# Fitting a helical minibinder to the loops of a dehydrogenase

A proline in a glutamate-rich loop is the landmark of this site on 3-phosphoglycerate dehydrogenase from Bacillales, an enzyme of serine biosynthesis. All structures and binding changes described here are computed, and none is confirmed by measurement.

Target sequence: MIGGILMGLNRKKVLCLDSISKRMEILIMEQLSKEIDIVFCKDKKDWEKHIRTANVLITFTHGISKEWIEKADDCVFIQKLGAGINNIDLVEASKRKIPVANAPGLNSTAVAEHSVILMLSVFKHLVTAHNYIVHKGEWLKTQLRDHSYQLSYKKVGLIGFGNIGREVCRLLKGFECEISYYDTYRLSNEKEAELGVSYKNLDKLIQESDVVSLHVPLNSGTYHLVNKERLLLMKETAVLINTCRGGVIDEDALYDVLKSGRLTGAGLDVFETEPIEKDNKLASLPNVILTPHIGGGTNEAMEAVIQKACLNINSVLSNGKLPNEKDIVNFNELQSCSI

Starting minibinder, 94 residues: SDLTEEEKKEVKKEAKKLIKKIQKLQKEFHKILKLKLTEEQKEKLENIGDKMQELIEQVMDLSYYPENGPDELESLVDDHNDLVDLMKEILEQQ

Co-folded model of the target and the binder:
């Protein structure tokens, strides 16, 4: 360790505050500049040992409180591995002139693909077909064929037209779907033409669509946005897809509507209560596909987040250059800080 | 983190108890979403929702990989209790 001591005097140090998988560690090490040391913390003892000399803090989920920022004497940059920044004390970071970057929207393709597979799986009864062969030895060819539909040429209504909604739109071009959207912010006519979409108000979109797919955040304005009255506006043969957040759909109302024989089915990756409880009523319905909030969970999405994070860290520590200001969540506060 | 098999079982058991507490918190969160809220309260509630989502993911990971052990569990219990307190603050301002 003789050469390590001499090199350590000038080397920059990154501190990863979360205990992460070995695969994630390898991805980070492969993409950080070779002159940068990284420490992957297992517990708060590792935090205490390294916090005062770390030049960059990486967090995935662990909180970076005021107390930890106050101890981070050499820190010049904080990188979140994801979009959410609620676990970081931005006021204290800004006071100390520490830029904080996130990595939003890098799972948009993963979630969009999950939305489309749920559409296809509901229309084609994929889960039922598989389970009857595997668990019952039953060959339901005629029964399923007579109630199967294709996604191609369907009218697809997207509620929410942000990054994920636009990715769904892009994927659906391959199926030649007729795509409409609702969002609180309407695009220009030129942009709608460019993307091949049409705006509809919410109730009209729900009434006219063969597929209704949800891509909104959960807040007081979107809680039970798809309530019983709106579920009853849907075409009797429509498909409902939720890959955004539970609570956007009234789940009790959805159960009642599906039990009554309305809707072709639903595909749900998110729920009001997660994990779903053992006796969740939606699980009893043959035309509901449930997945365990995995829409954004792909190796490619994680690689993209890590690649972005390492690019930002290398820019700061190797080139002395801040990343794109769009990535810096406290950029404005750094410009006007009174300290 | 050289936990015995018995210690791993205890971590899994406690993580499952915490999951049930978080499920109750999710139900309370949805009840609060129905209330008339100030813009400040709406922002706080959205932040609580994001933290709650991160918390349940961490507890699920611990239930599958208990080797990360009792220290992580204790921290997650504290995080849950903090979210309960934040939600109570919103309710008290009603």
């Amino acid at each position: 360790m003789i050469g390590g001591i001499l090199m350590g005097l000038n080397r920059k140090k990154v501190l990863c505050l979360d205990s992460i998988s070995k695969r994630m560690e390898i991805l980070i090490m492969e993409q950080l500049s070779k002159e940068i040391d990284i420490v992957f913390c297992k517990d708060k003892k590792d935090w205490e040992k390294h916090i005062r000399t770390a030049n960059v803090l990486i967090t995935f989920t662990h909180g970076i409180s005021k107390e930890w920022i106050e101890k981070a004497d050499d820190c010049v940059f904080i990188q979140k591995l994801g979009a959410g920044i609620n676990n970081i004390d931005l006021v204290e970071a800004s006071k100390r002139k520490i830029p904080v970057a996130n990595a939003p929207g890098l799972n948009s393709t993963a979630v969009a693909e999950h939305s489309v597979i749920l559409m296809l799986s509901v229309f084609k009864h994929l889960v039922t077909a598989h389970n009857y062969i595997v668990h019952k030895g039953e060959w339901l060819k005629t029964q399923l064929r007579d109630h199967s539909y294709q996604l191609s040429y369907k009218k697809v209504g997207l509620i929410g037209f942000g990054n994920i909604g636009r990715e769904v739109c892009r994927l659906l071009k391959g199926f030649e779907c007729e795509i409409s959207y609702y969002d609180t912010y309407r695009l220009s006519n030129e942009k709608e033409a460019e993307l091949g979409v049409s705006y509809k108000n919410l109730d009209k979109l729900i009434q006219e669509s063969d597929v209704v797919s949800l891509h909104v955040p959960l807040n007081s304005g979107t809680y039970h946005l798809v309530n019983k009255e709106r579920l009853l506006l849907m075409k009797e043969t429509a498909v409902l897809i939720n890959t955004c957040r539970g609570g956007v759909i009234d789940e009790d109302a959805l159960y009642d509507v599906l039990k009554s024989g309305r809707l072709t089915g639903a595909g749900l990756d998110v729920f009001e209560t997660e994990p779903i409880e053992k006796d969740n009523k939606l699980a009893s319905l043959p035309n509901v596909i449930l997945t365990p909030h995995i829409g954004g969970g792909t190796n490619e999405a994680m690689e993209a987040v890590i690649q972005k994070a390492c690019l930002n860290i290398n820019s700061v520590l190797s080139n002395g250059k801040l990343p794109n200001e769009k990535d810096i969540v406290n950029f404005n506060e750094l410009q006007s800080c009174s300290i | 983190s050289d936990l015995t098999e018995e210690e791993k079982k205890e971590v899994k058991k406690e993580a499952k108890k915490l999951i049930k507490k978080i499920q109750k918190l999710q139900k309370e969160f949805h009840k609060i979403l129905k209330l008339k809220l100030t813009e400040e309260q709406k922002e706080k509630l959205e932040n609580i929702g994001d933290k709650m989502q991160e918390l349940i993911e961490q507890v699920m990971d611990l239930s599958y990989y208990p080797e990360n052990g009792p220290d992580e569990l204790e921290s997650l219990v504290d995080d849950h209790n903090d979210l309960v307190d934040l939600m109570k603050e919103i309710l008290e301002q009603q």

That proline, the target's P275, lies against the binder's I19 on helix 1 and I56 and M60 on helix 2. Helix 1 continues toward the target's L218–Y223 loop, while helix 2 reaches the target's T61, K80 and N86. Each new design is built from and compared with the working design, the best so far.

## The L218–Y223 loop and the face of helix 2

The thing to know about L33→F, E57→D and Q58→N is that together they strengthen the predicted interaction. On helix 1, F33 meets the same target residues as the leucine (L218, N219, S220 and Y223), and its larger ring may fill that surface better, although neighboring K34 loses its packing against the tyrosine.

On helix 2, N58 hydrogen-bonds to the backbone of target T61, a residue the glutamine also bonds to. D57 brings a like charge near target E274, where E57 has no steady contact. No single replacement can take the credit, and all three enter the working design.

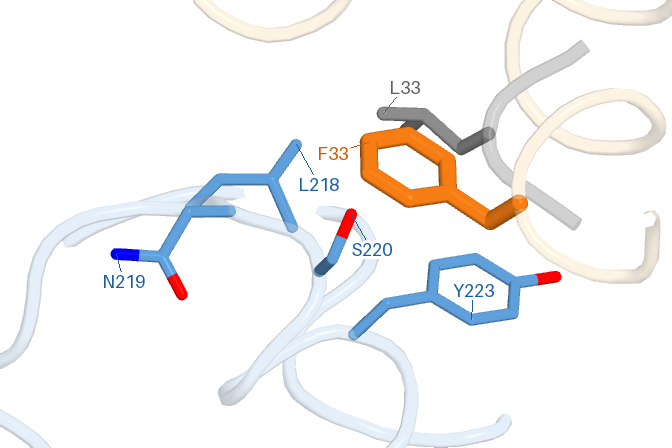
L33→F beside target L218, N219, S220 and Y223, with the old side chain gray, the new one orange and the target's residues blue. Here and below, any dashes link polar atoms that lie close in one sampled model; some don't hold up in repeat predictions, and the text doesn't count them.

H30→N with E54→H leaves a weaker predicted binder. On helix 1, N30 preserves the histidine's hydrogen bonds but not its packing against target Y223 and E272. On helix 2, H54 rests against target T61 and N87, giving up the salt bridge to target K80. Either loss could matter, and neither replacement is kept.

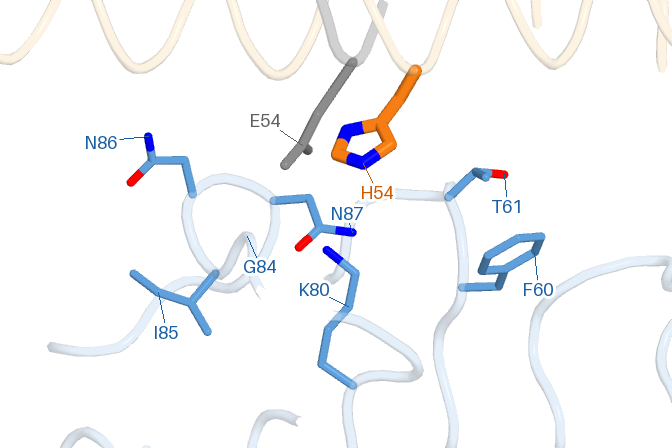
E54→H among target T61, K80, G84 and N87.

## Around the proline loop

Under I19→P, Q23→R and E72→F, modelled binding is far worse. R23 keeps the glutamine's hydrogen bond to the backbone of target P275 and adds a salt bridge to target E277, while F72 on helix 3 settles against target H62. P19 still touches target P275, but the binder's I56 no longer does. Proline lacks the backbone hydrogen a helix needs, so distortion of helix 1 may outweigh the new contacts.

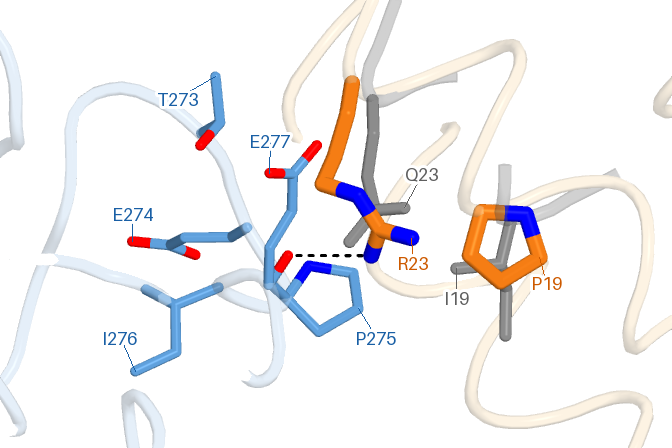
Q23→R and I19→P along the target's T273–E277 loop.

If Q23→Y and E46→Y are engineered into the binder, the target is expected to find it a far looser partner. In the working design, Q23 lies against target T273 and bonds to the loop's backbone, and E46 on helix 2 touches target N219. Bulky rings may not fit here, but the variant has no reliable modelled arrangement to confirm that.

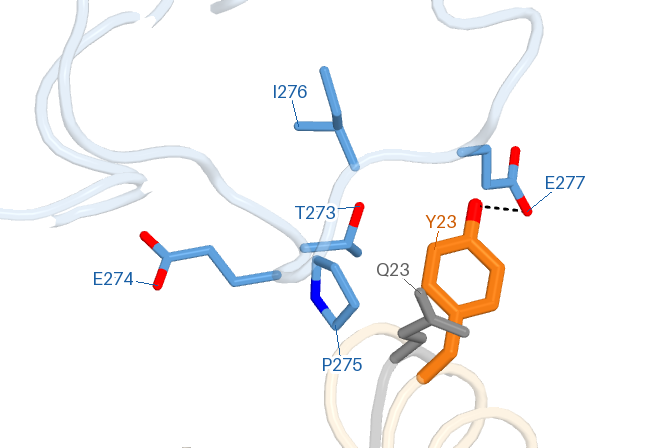
Q23→Y near target T273, P275 and E277.

As for Q26→L, F33→I and I56→K, the binder is predicted to end up binding far worse. Its placement is again uncertain, so only the old contacts offer clues. Leucine cannot reproduce the side-chain hydrogen bond from Q26 on helix 1 to the backbone of target E274. Isoleucine offers less surface than F33, and lysine puts a charge where I56 meets the nonpolar ring of target P275.

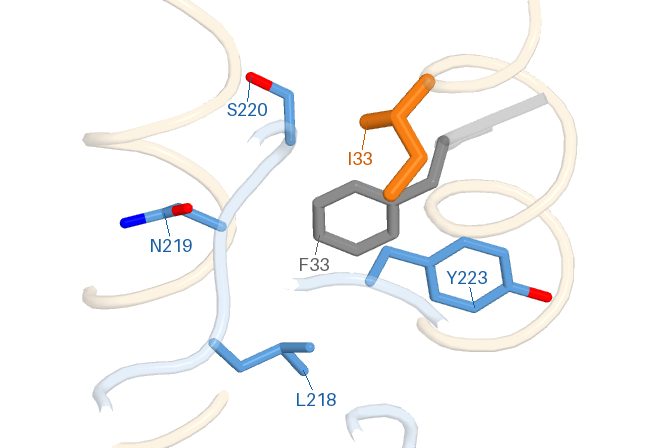
F33→I beside target L218, N219, S220 and Y223.

The thing to know about I19→L, K34→A and N68→S is that they weaken the computed interaction. L19 still meets target P275, but the binder's I56 loses that contact, suggesting that shape matters here as well as hydrophobicity. A34 gives up a glancing touch on target Y223, and S68, in a binder loop, only grazes the target's S19 and K42. The working design stays as it is.

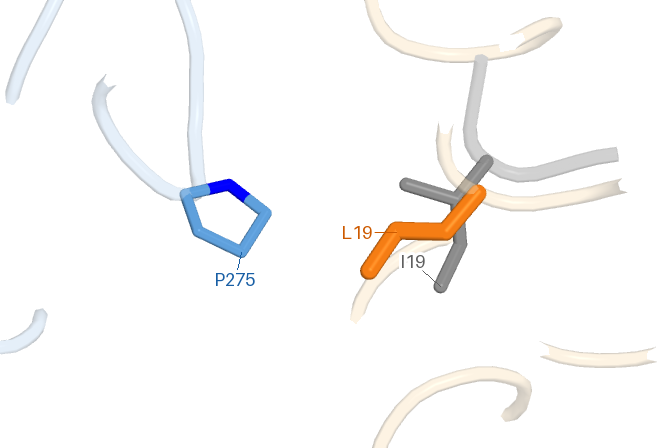
I19→L next to target P275.

## Helix 2, from target N219 to N86

Combining K34→E, E46→F and N58→M leaves a much weaker binder in the prediction. F46 spreads across target L218, N219 and S220, while the binder's F33 loses the first two, so the rings may compete for one surface. E34 finds no steady partner, and M58 touches target T61 and H62 without the asparagine's hydrogen bond.

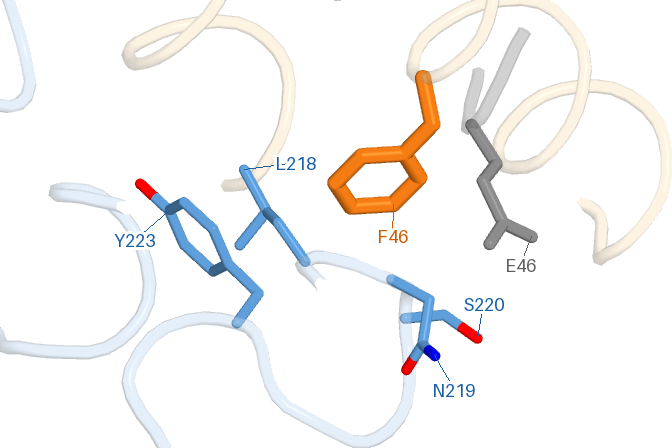
E46→F beside target L218, N219, S220 and Y223.

Under K27→I and D50→Y, predicted binding is much worse. On helix 2, Y50 turns a faint contact with target N86 into real packing, and the binder's N47 gains a hydrogen bond to the same residue. On helix 1, however, I27 only brushes target T273 and forfeits the salt bridge to target E277, plausibly a costly loss beside such an acidic loop.

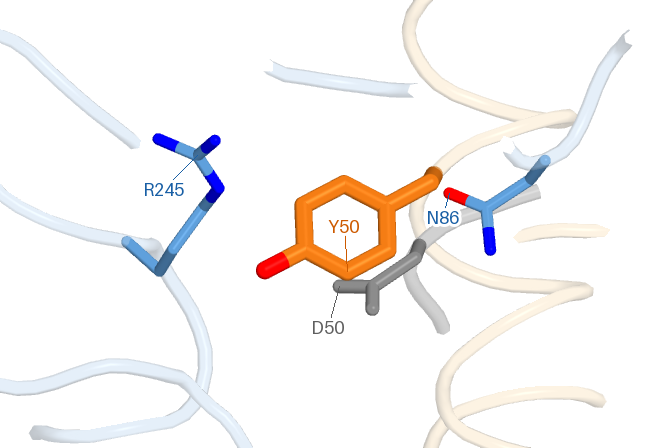
D50→Y near target N86 and R245.

## The glutamines facing target E274

If Q26→H, K34→E and K51→I are built in, the target should, by computation, find the binder a far looser partner. H26 merely skims the target's E272–E274 stretch, without the glutamine's backbone bond, and the binder's Q53 also loses its hydrogen bond to target E274. On helix 2, I51 retains little of the lysine's contact with target N86. A new hydrogen bond from E34 to target Y223 and a salt bridge from binder D50 to target R245 do not rescue the design.

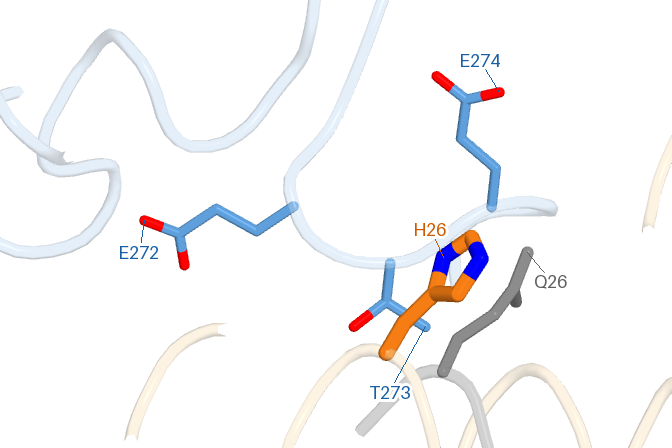
Q26→H beside target E272, T273 and E274.

As for Q26→R with Q53→K, the binder ends up with far worse predicted binding. Positive charges might seem suited to target E274, but both glutamines already hydrogen-bond to it, and Q53, on helix 2, also leans on target H293. Longer side chains may spoil that geometry, though no dependable structure emerges to show it.

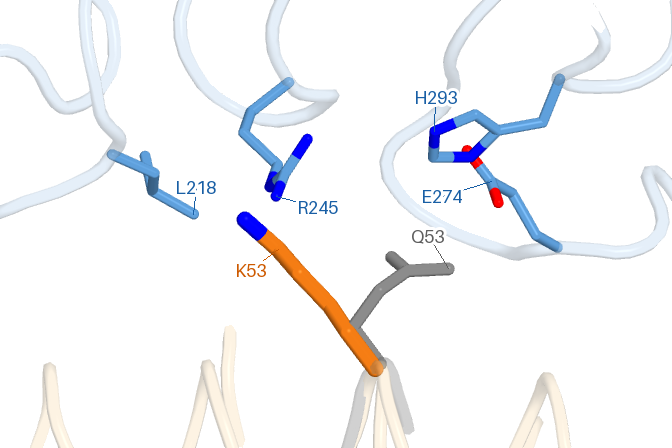
Q53→K near target R245, E274 and H293, with the variant laid onto the working design's pose.

Q26→M with N58→Q leaves a binder that is expected to be weaker. M26 lies against target T273 and E274, and Q58 against target T61, but each loses its predecessor's hydrogen bond to the target backbone. Packing alone seems a poor substitute, and the working design is unchanged.

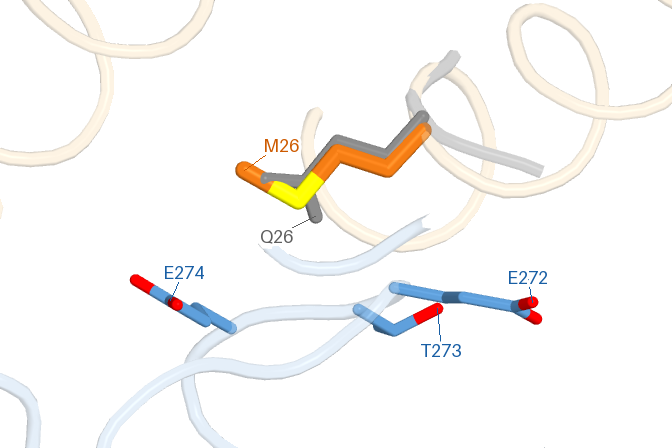
Q26→M beside target E272, T273 and E274.

## The edges at target Y223 and H62

The thing to know about K34→R with M52→L is that the pair strengthens the modelled interaction. Where the lysine only grazes target Y223, arginine hydrogen-bonds to it. That may help, although E34 makes such a bond in a design that fares badly. Position 52 on helix 2 has no steady target contact either way, so any effect there is probably indirect. Both replacements join the working design.

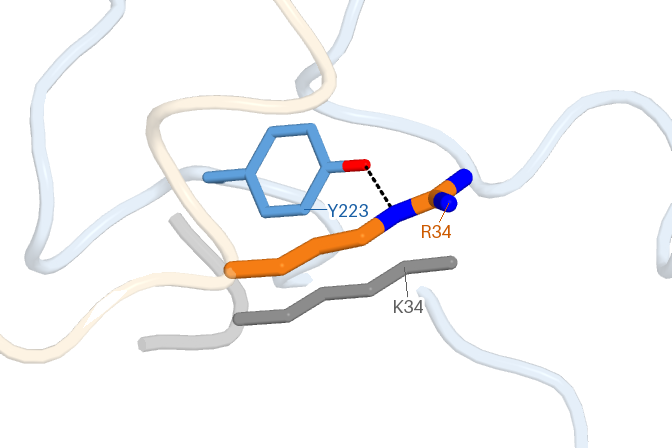
K34→R next to target Y223.

Under E46→A and E72→H, computed binding is worse. H72 rests against target H62 just as the glutamate now does, but A46 no longer reaches target N219. The binder's R34 also loses its bond to target Y223, and its D57 sits near the like charge of target E274. A looser hold on the tyrosine's loop is one plausible cause.

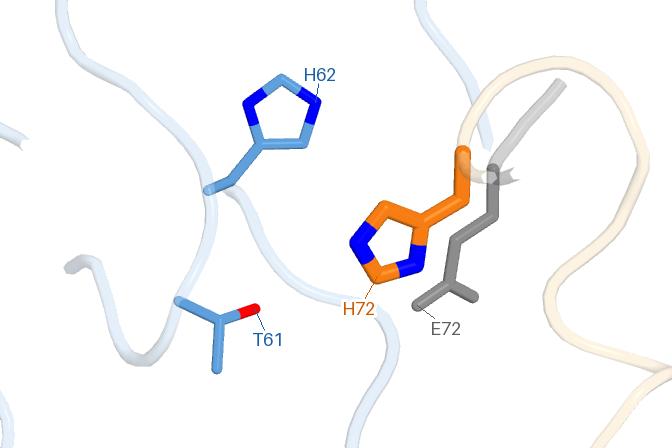
E72→H near target T61 and H62.

## Beside target H293

If Q53→K, N68→E and S75→T are introduced, the target is predicted to find the binder a looser partner. K53 stays against target H293 but loses the glutamine's hydrogen bonds to that histidine and to target E274. E68 gains a hydrogen bond to target S19, and T75 on helix 3 brushes target K44, apparently too little to compensate.

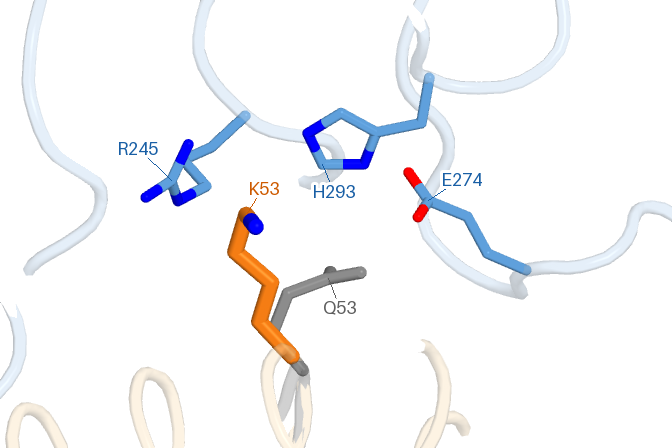
Q53→K among target R245, E274 and H293.

As for F29→I with Q53→E, the binder ends up binding far worse in the model. On helix 1, I29 loses the ring's contact with target L218, and neighboring H30 loses its bond to the backbone of target E272. E53 trades the glutamine's contacts for a salt bridge to target R245. Neither charge succeeds at position 53, which suggests a preference for the neutral amide, though it is never replaced alone.

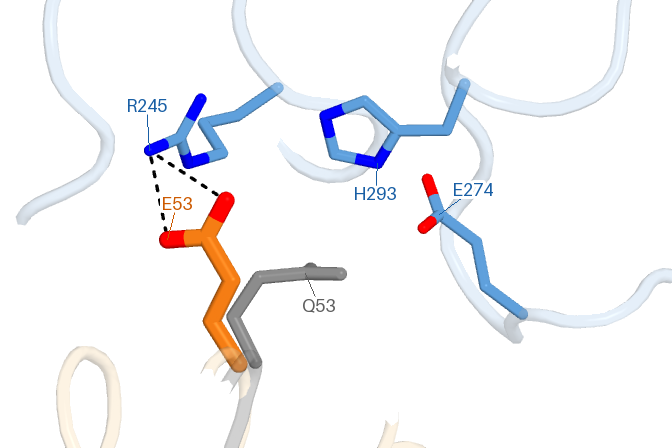
Q53→E among target R245, E274 and H293.

## The whole interface

The best design overall carries L33→F, K34→R, M52→L, E57→D and Q58→N. It is predicted to bind better than the start, with a confidently modelled interface.

Final sequence: SDLTEEEKKEVKKEAKKLIKKIQKLQKEFHKIFRLKLTEEQKEKLENIGDKLQELIDNVMDLSYYPENGPDELESLVDDHNDLVDLMKEILEQQ

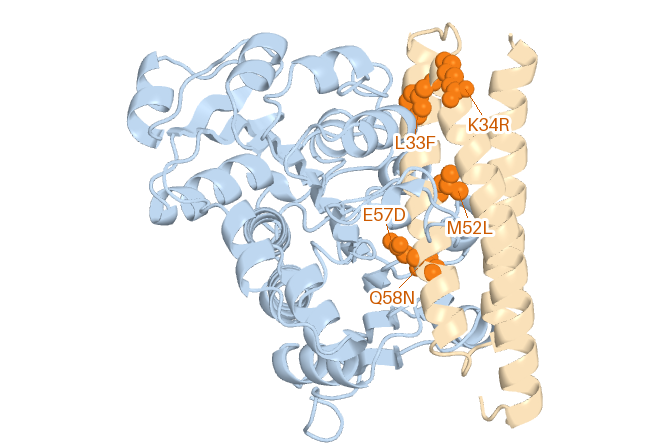
The final complex, with the target pale blue, the binder pale orange and the side chains that differ from the start as orange spheres.

The predictions favor a binder that surrounds target P275 with nonpolar side chains (I19, I56 and M60) and meets the target's L218–Y223 loop with rings (F29, H30 and F33), flanked by R34 and E46. They favor neutral amides at binder positions 23, 26 and 53 for hydrogen bonds to the proline loop and target H293, and a short amide at 58 beside target T61. Complementary charges complete the fit, with binder K27 facing target E277 and binder E54 facing target K80.

Because the replacements come in groups, the cautions are inferences. The predictions argue against proline within helix 1, bulky rings at 46, charges at 53 or 56, and giving up an established hydrogen bond or salt bridge for extra packing.